The binder covered a surface of the RQC P-site tRNA stabilizing factor made up of a hydrophobic patch between a helix and neighboring strands, a rim of charged side chains, and a C-terminal segment rich in isoleucine and leucine. The binder itself was a three-helix miniprotein of 85 residues.

Target sequence: MRLDQFLKLSRIVKRRSQAKELCDLKVVKVNGQVAKPSREVKVGDTIEIDTVSRYVKFTVREIPSGKNVSKKKARELIEIIEDKKKDIREIIDLL

Starting binder sequence: MSLEEFIRRARIVLTALLAAIAFLPNDKKEAKELLSEIEGILNIVERKVDKAYRKHPGNKGLEENIRFTKKLFRMVKDETEDLNQ

This is the structural model for those sequences.
């Protein structure tokens, strides 16, 4: 299953286009490697999303068989290892 | 700071804002708070870019980046507000 589809079905993001955007911005890693939206996701993979506002790290528990995934089922697809909020106001200091 | 270095840094800030817009927390209150912070930063970036370009007419390197960032911001803000209602 494509990484961008998995991020949507696991409800890490609401839209597949947002998952694709994050991958294109090179802020998504699979097993420590920057991953394209087309990257195949497998059970046991570790996924990190590291942005100016948030860091999330999780493992893949299950690849869904269908494209319609309930909120309850989405929570079962992954195991959250870390989810940290960051202060984005400091980025303006770059200017 | 040179205009070229300012443009490079502004593009970095805009790129980081894109990632933040695309990756909101699931909690609706936290998402709204983050969107408000992003909007404030985006307004500051726009003002600084406008000031820099007034000194160097004809330089439009960031216009597309800003337009795209604002488009994504508006789409995500509207979705977040609809879920609250």
């Amino acid at each position: 299953m494509r990484l961008d589809q998995f991020l949507k079905l696991s409800r890490i993001v609401k839209r597949r286009s947002q998952a694709k955007e994050l991958c294109d911005l090179k802020v998504v890693k699979v097993n420590g490697q920057v991953a394209k939206p087309s990257r195949e996701v497998k059970v046991g993979d570790t996924i990190e999303i590291d942005t100016v506002s948030r860091y999330v790290k999780f493992t893949v528990r299950e690849i869904p068989s269908g494209k319609n995934v309930s909120k309850k089922k989405a929570r079962e697809l992954i195991e959250i290892i870390e989810d940290k909020k960051k202060d984005i106001r400091e980025i303006i200091d770059l200017l | 700071m040179s205009l070229e270095e300012f443009i490079r840094r502004a593009r970095i800030v805009l790129t980081a804002l894109l990632a933040a817009i695309a990756f909101l927390p699931n909690d609706k209150k936290e998402a709204k708070e983050l969107l408000s912070e992003i909007e404030g930063i985006l307004n500051i970036v726009e003002r600084k870019v406008d000031k820099a370009y007034r000194k160097h007419p004809g330089n439009k390197g960031l216009e597309e980046n800003i337009r795209f960032t604002k488009k994504l911001f508006r789409m995500v803000k509207d979705e977040t507000e609809d879920l609250n209602q």

All structures and effects on binding described here were computed, and are best read as plausible estimates rather than measurements.

In the starting model, binder Phe23, in the loop after helix 1, lay against target Ile12, Leu22, Ile49, Thr51, Arg54 and Val56. Binder helices 1 and 2 met target Ile88, Ile91, Ile92, Leu94 and Leu95, while Glu79 in helix 3 paired with target Arg15. Each trial made substitutions in the incumbent, the best binder up to that point, and was judged against it.

Trial 1, Phe23Trp/Ile44Val, was predicted to be tolerated, without benefit. The indole kept the contacts of the phenyl ring and added a hydrogen bond to the backbone of target Ile12. In helix 2, the shorter Val44 still reached target Ile92. The patch apparently had room for a larger ring, but the starting design remained the incumbent.

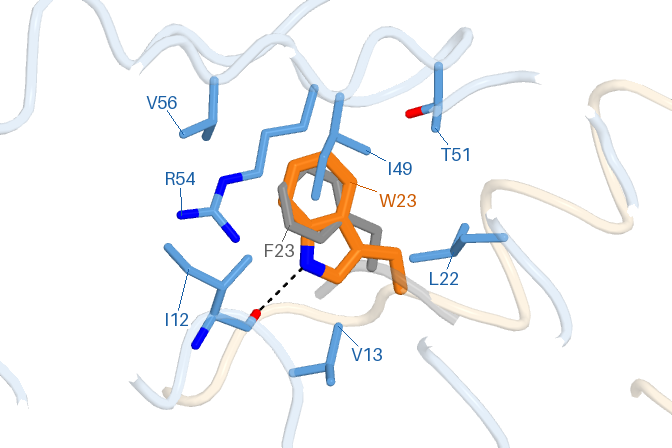
Phe23Trp (old side chain gray, new orange) among target Ile12, Leu22, Ile49, Thr51 and Arg54 (blue). Dashes in these pictures mark polar contacts in a single prediction; the description keeps to bonds found in a majority of the models.

In trial 2, Ala16Ser/Glu39Asp was computed to be neutral. Serine, little larger than alanine, preserved the contact between helix 1 and target Val52, and position 39 in helix 2 had no lasting partner in either form. Binder Arg9 no longer rested against target Leu94, at no evident cost.

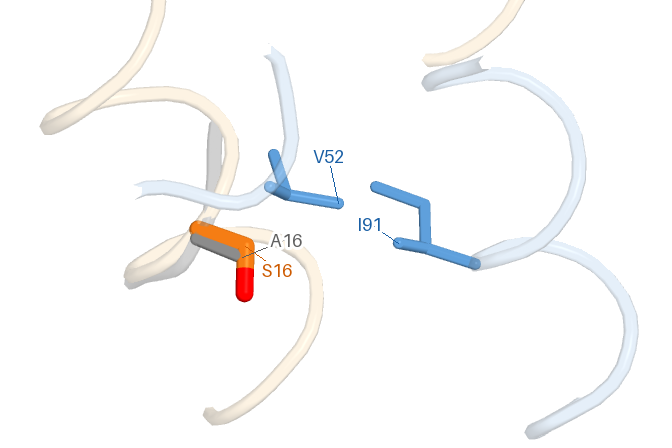
Ala16Ser beside target Val52 and Ile91.

Phe23Ile/Thr80Trp, in trial 3, was level with the incumbent by the score. Ile23 retained target Ile12, Ile49 and Arg54 but gave up Leu22, Thr51 and Val56. In helix 3, Thr80 had grazed target Lys14, whereas Trp80 found no consistent partner. New contacts elsewhere, including a salt bridge from binder Glu33 to target Lys85, may have offset the smaller hydrophobic footprint.

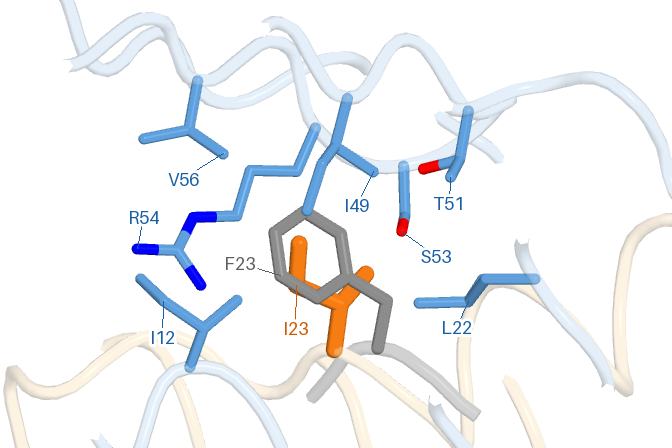
Phe23Ile with target Ile12, Leu22, Ile49, Thr51, Arg54 and Val56.

Trial 4 introduced Phe6Ser/Ala10Trp/Leu83Asp, which was predicted to stabilize the complex greatly and became the incumbent. The contact with target Leu95 moved one turn along helix 1: Ser6 relinquished it, and Trp10 covered a leucine that alanine had hardly reached. In helix 3, Asp83 formed a salt bridge with target Lys14, where leucine had made no stable contact. Binder Leu17 and Leu18 gained target Ile88 and Glu21, respectively, Ile44 shifted from target Ile92 to Leu95, and Arg9 released target Leu94. A broad indole plausibly suited the terminal leucine, although this trial could not apportion the gain.

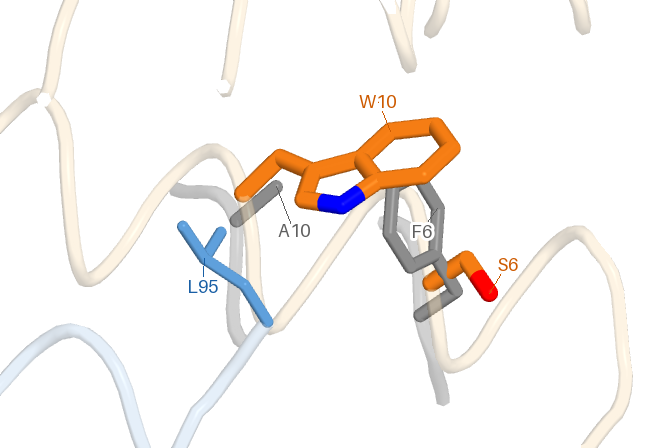
Ala10Trp and Phe6Ser near target Leu95.

With Ala19Tyr/Phe23Trp, the variant of trial 5 was expected to be a much weaker binder. Ala19 in helix 1 had touched target Thr51, and tyrosine extended to target Leu25 and Val27 as well, while binder Leu17, Leu18 and Ala22 lost contacts. Trp23 behaved as in trial 1, where it had been tolerated, so the likelier cause was bulk at position 19 disturbing the seating of the helix.

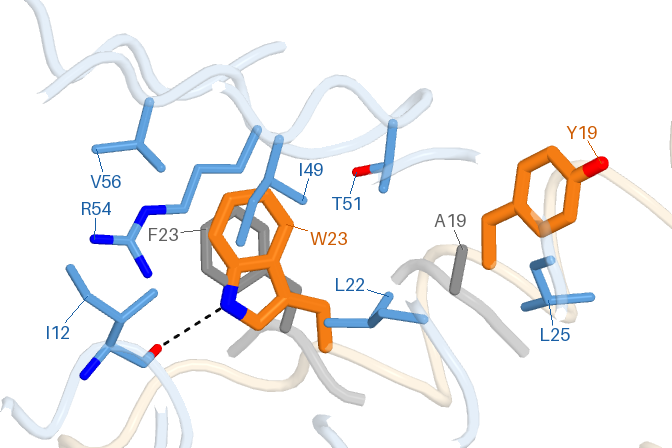
Phe23Trp and Ala19Tyr with target Ile12, Leu22, Leu25, Thr51 and Arg54.

Trial 6, Leu24Phe/Glu37Gln/Asp83Glu, left the predicted stability essentially unchanged. Gln37 in helix 2 stayed against target Ile88, and Glu83 kept the salt bridge to target Lys14. Loop residue 24 went from a marginal contact to a hydrogen bond with target Arg54, but this used the binder backbone and had also been available to leucine in the starting design.

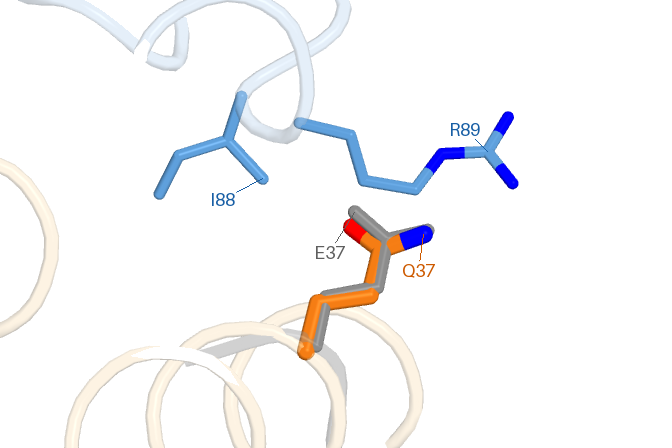
Glu37Gln beside target Ile88 and Arg89.

The Ala16Ser/Glu37Met/Ile44Met combination of trial 7 was computed to be neither favorable nor unfavorable. Ser16 maintained the contact with target Val52. Met37 reached target Arg89 in addition to Ile88, and Met44 reached target Ile92 in addition to Leu95. Wider coverage by these flexible helix 2 side chains thus brought no apparent gain.

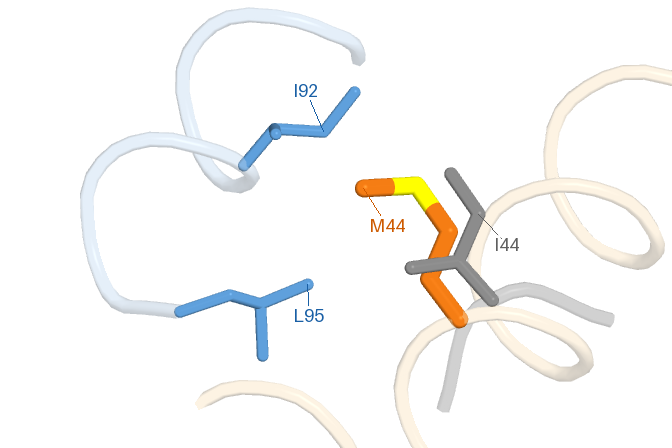
Ile44Met beside target Ile92 and Leu95.

In trial 8, Phe23Gln/Glu37Ile/Val45Ile was predicted to be damaging. Gln23 hydrogen-bonded to target Thr51 but lost target Ile12, Ile49 and Val56. Ile37 added target Arg89 and Ile45 stayed on target Leu95, while binder Ile41, between them, lost target Ile88 and Ile91. A polar amide was probably a poor match for the hydrophobic patch, though the altered packing of helix 2 may also have contributed.

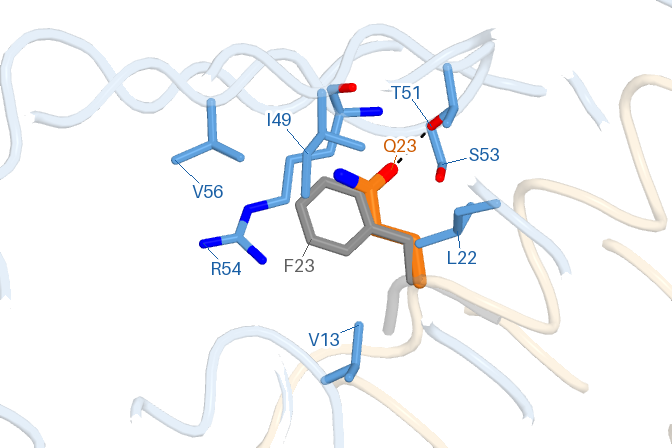
Phe23Gln with target Leu22, Ile49, Thr51, Arg54 and Val56.

Trial 9 tested Ala16Ser/Leu18Lys, which was expected to bind about as well as the incumbent. Lys18 in helix 1 lay along target Glu21 and Leu25, as leucine had, and added a salt bridge to that glutamate; Ser16 again met target Val52. Surface ion pairs often gain little over hydration of the separate charges, which may explain the result.

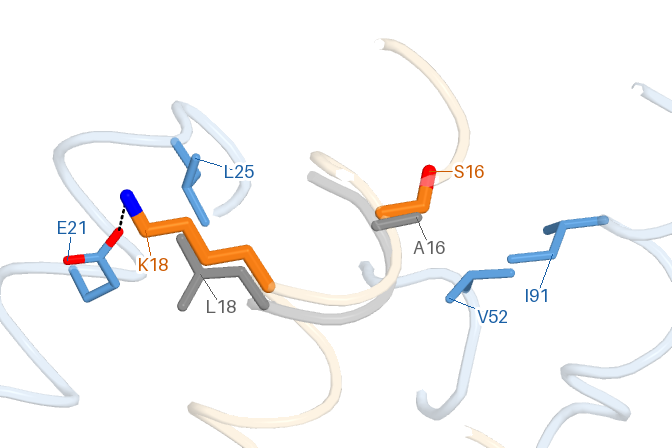
Leu18Lys and Ala16Ser with target Glu21, Leu25, Val52 and Ile91.

Lys32Leu/Asp83Leu, in trial 10, was superior by the score and was carried forward. Position 32 in helix 2 had no persistent target contact before or after. Restoring Leu83 removed its position's salt bridge to target Lys14, and binder Leu17 lost target Ile91. The contacts did not explain the improvement; the high helix propensity of leucine may have helped the binder's own fold.

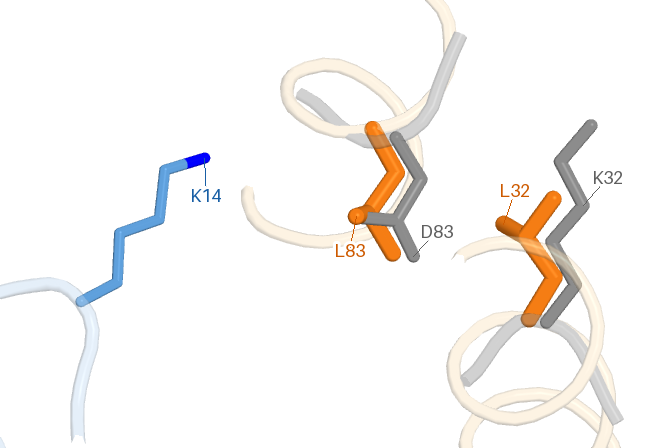
Asp83Leu and Lys32Leu, shown with target Lys14.

Against this incumbent, Ile12Tyr/Ala22Thr in trial 11 was computed to be neutral. Both helix 1 positions gained contact: Tyr12 settled against target Leu94, which isoleucine had only brushed, and Thr22 added target Glu21 to Gln18 and Leu22. Losses elsewhere, including the contact of binder Trp10 with target Leu95, may have canceled these gains.

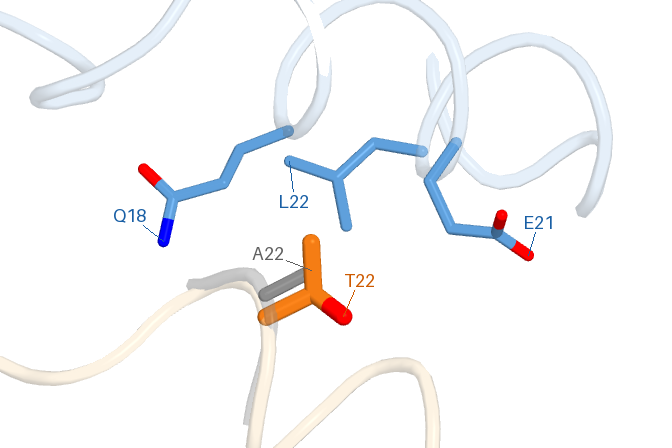
Ala22Thr beside target Gln18, Glu21 and Leu22.

Trial 12, Ala22Leu/Glu37Asp/Glu63Lys, was predicted to be tolerated but no better. Binder Leu22 picked up target Glu21 as binder Leu18 lost it. The shorter Asp37 only skimmed target Ile88 and Arg89, and position 63 in helix 3 remained without a regular partner. Close contact at position 37 therefore seemed dispensable.

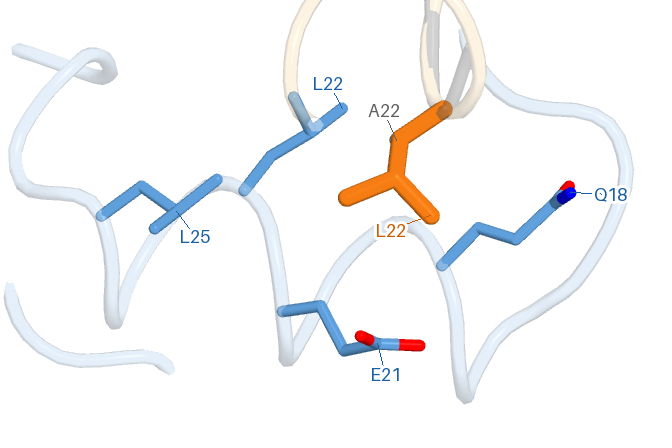
Ala22Leu beside target Gln18, Glu21, Leu22 and Leu25.

In trial 13, Ala19Leu/Phe23Trp/Asp82Glu was predicted to destabilize the complex. Every new side chain made additional contacts: Leu19 with target Leu22, Leu25 and Val27, Trp23 with target Val13 and the Ile12 backbone, and Glu82 in helix 3 with target Arg15 alongside Lys14. Binder Ile38, however, lost target Ile88. As in trial 5, the added contacts at position 19 may have reflected crowding.

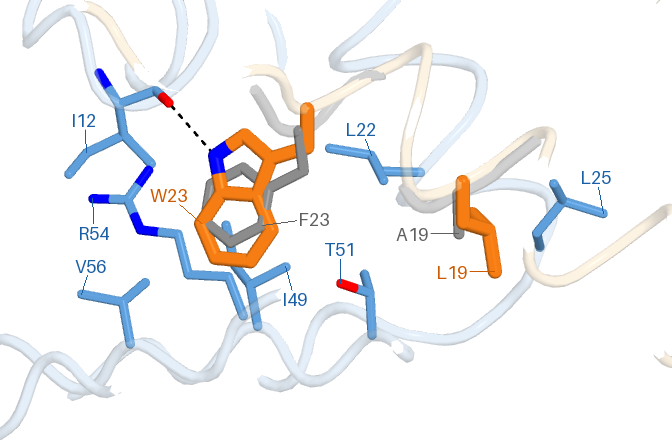
Phe23Trp and Ala19Leu with target Ile12, Leu22, Leu25, Thr51 and Arg54.

Trp10Ala/Ala16Ser/Ala22Leu, in trial 14, was inferior by the score. Ala10 scarcely reached target Leu95, while Ser16 kept target Val52 and binder Leu22 added target Glu21. Several shifts from trial 4 were reversed, with binder Arg9 returning to target Leu94 and binder Leu17 leaving target Ile88. Because the other two substitutions had been tolerated in earlier combinations, removal of the indole was the probable cause.

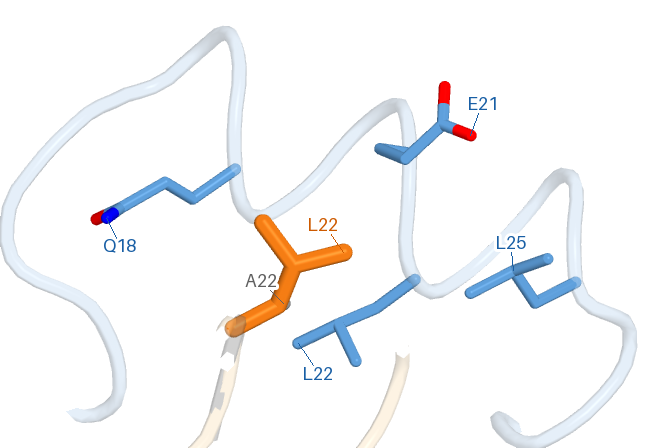
Ala22Leu with target Gln18, Glu21, Leu22 and Leu25.

Trial 15 combined Ala19Tyr/Ala22Leu/Glu37Met and was computed to be unfavorable. Tyr19 again extended to target Leu25 and Val27, and binder Leu17 and Ile38 both lost target Ile88. Binder Leu22 and Met37 added target Glu21 and Arg89, respectively, as they had in neutral variants. This pointed to position 19 once more, now with Phe23 intact.

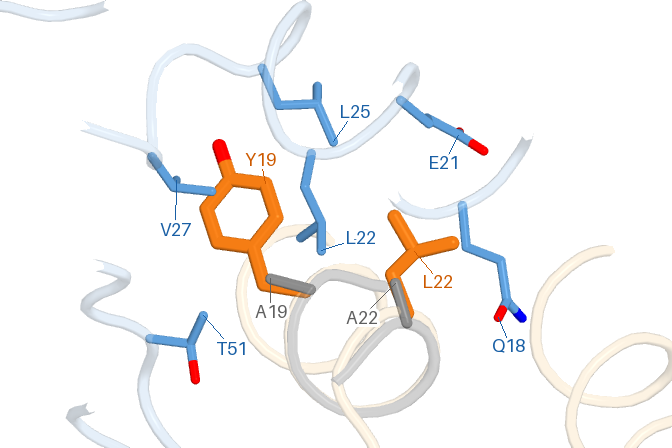
Ala22Leu and Ala19Tyr with target Gln18, Glu21, Leu22, Leu25, Val27 and Thr51.

For trial 16, Leu18Gly/Ala20Leu/Val45Ser was predicted to be severely damaging. Gly18 lost target Glu21 and nearly all contact with Leu25, and Ser45 largely withdrew from target Leu95. Leu20 in helix 1 pressed against target Ser53 and Ile88, which alanine had merely grazed, while binder Leu34 and Ile38 lost those respective partners. Lost hydrophobic surface, a helix-weakening glycine and crowding were all plausible causes and could not be separated.

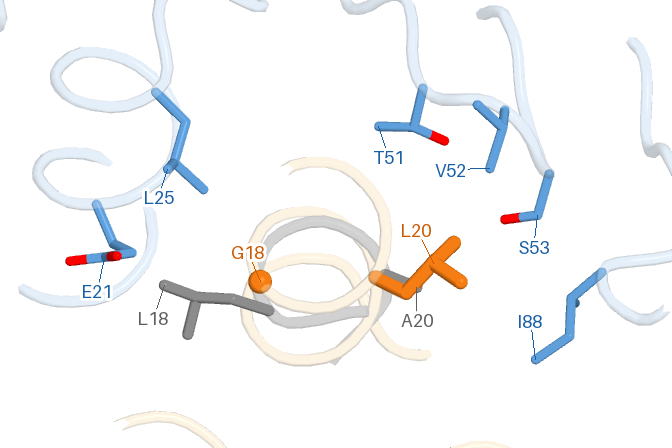
Ala20Leu and Leu18Gly with target Glu21, Leu25, Val52, Ser53 and Ile88.

The Leu18Lys/Ala22Leu/Glu37Gln variant of trial 17 roughly matched the incumbent by the score. Lys18 formed a salt bridge with target Glu21 and still lay against target Leu25, presumably through its aliphatic stem. Binder Leu22 added target Glu21, and Gln37 kept target Ile88, consistent with the earlier tolerance of each substitution.

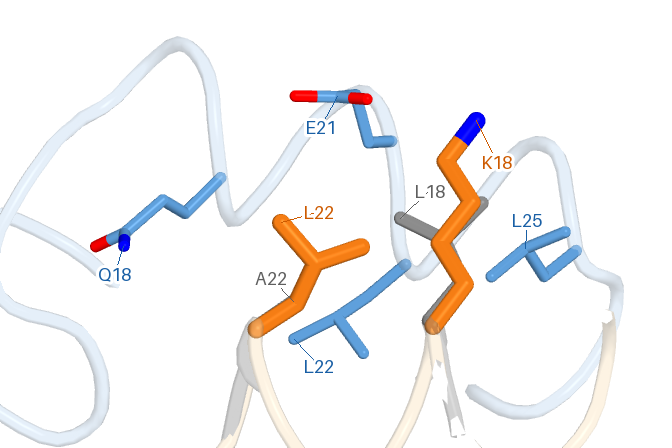
Ala22Leu and Leu18Lys with target Gln18, Glu21, Leu22 and Leu25.

Trial 18, Arg9Leu/Ala19Ile/Phe23Gly, was expected to give a far weaker binder. Gly23 vacated the hydrophobic patch, leaving only a faint contact with target Leu22, and Ile19 spread to target Leu25 and Val27. Leu9 in helix 1 made firmer contact with target Leu94 than arginine had, but binder Trp10 and Val13 lost target Leu95. The empty patch and the bulk at position 19 probably both contributed.

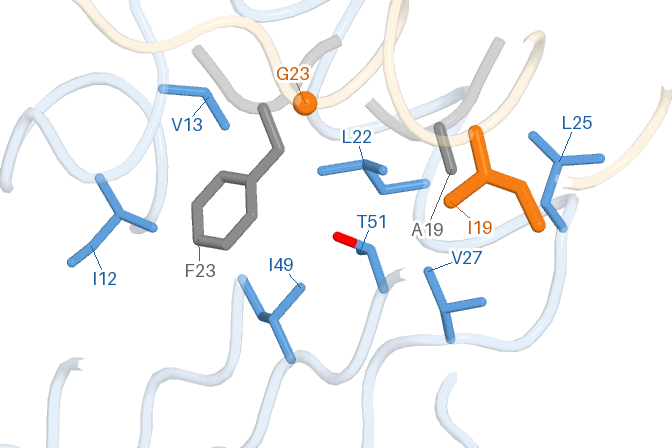
Phe23Gly and Ala19Ile with target Ile12, Leu22, Leu25, Val27, Ile49 and Thr51.

The best design overall was that of trial 10, which differed from the start by Phe6Ser/Ala10Trp/Lys32Leu. It was far superior to the start by the score, and its interface was predicted with confidence.

Final binder sequence: MSLEESIRRWRIVLTALLAAIAFLPNDKKEALELLSEIEGILNIVERKVDKAYRKHPGNKGLEENIRFTKKLFRMVKDETEDLNQ

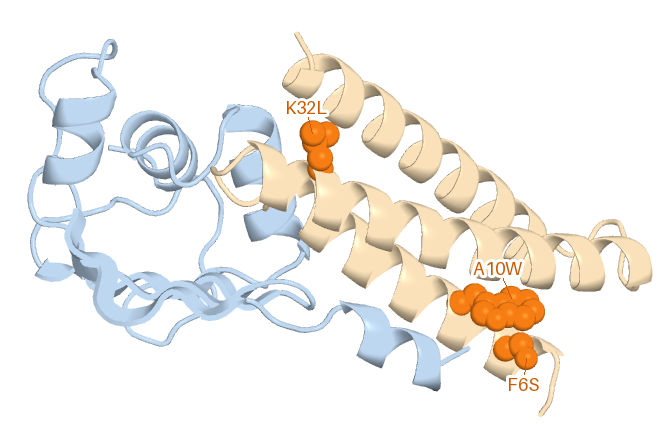
The final complex, with the target pale blue, the binder pale orange and side chains that differ from the start as orange spheres.

Taken together, the predictions favored a sizable hydrophobic residue at binder position 23 for the patch around target Ile12, Leu22 and Ile49. Phenylalanine, tryptophan and isoleucine all served, whereas variants bearing glutamine or glycine fared worse. They also favored nonpolar coverage of the target's C-terminal segment, with binder Trp10, Val13, Ile44 and Val45 around target Leu95, and binder Leu17, Leu34, Ile38 and Ile41 around target Ile88. Position 19, facing target Thr51, was best left as alanine, since every variant with a larger residue there was inferior, although none changed it alone.

Binder positions 22 and 37 accepted varied side chains, position 16 accepted serine and position 18 lysine, but extra salt bridges and hydrogen bonds brought no evident advantage. The predictions argued against enlarging Ala19, emptying the patch under Phe23, and combining a bulky position 20 with trimmed side chains at 18 and 45.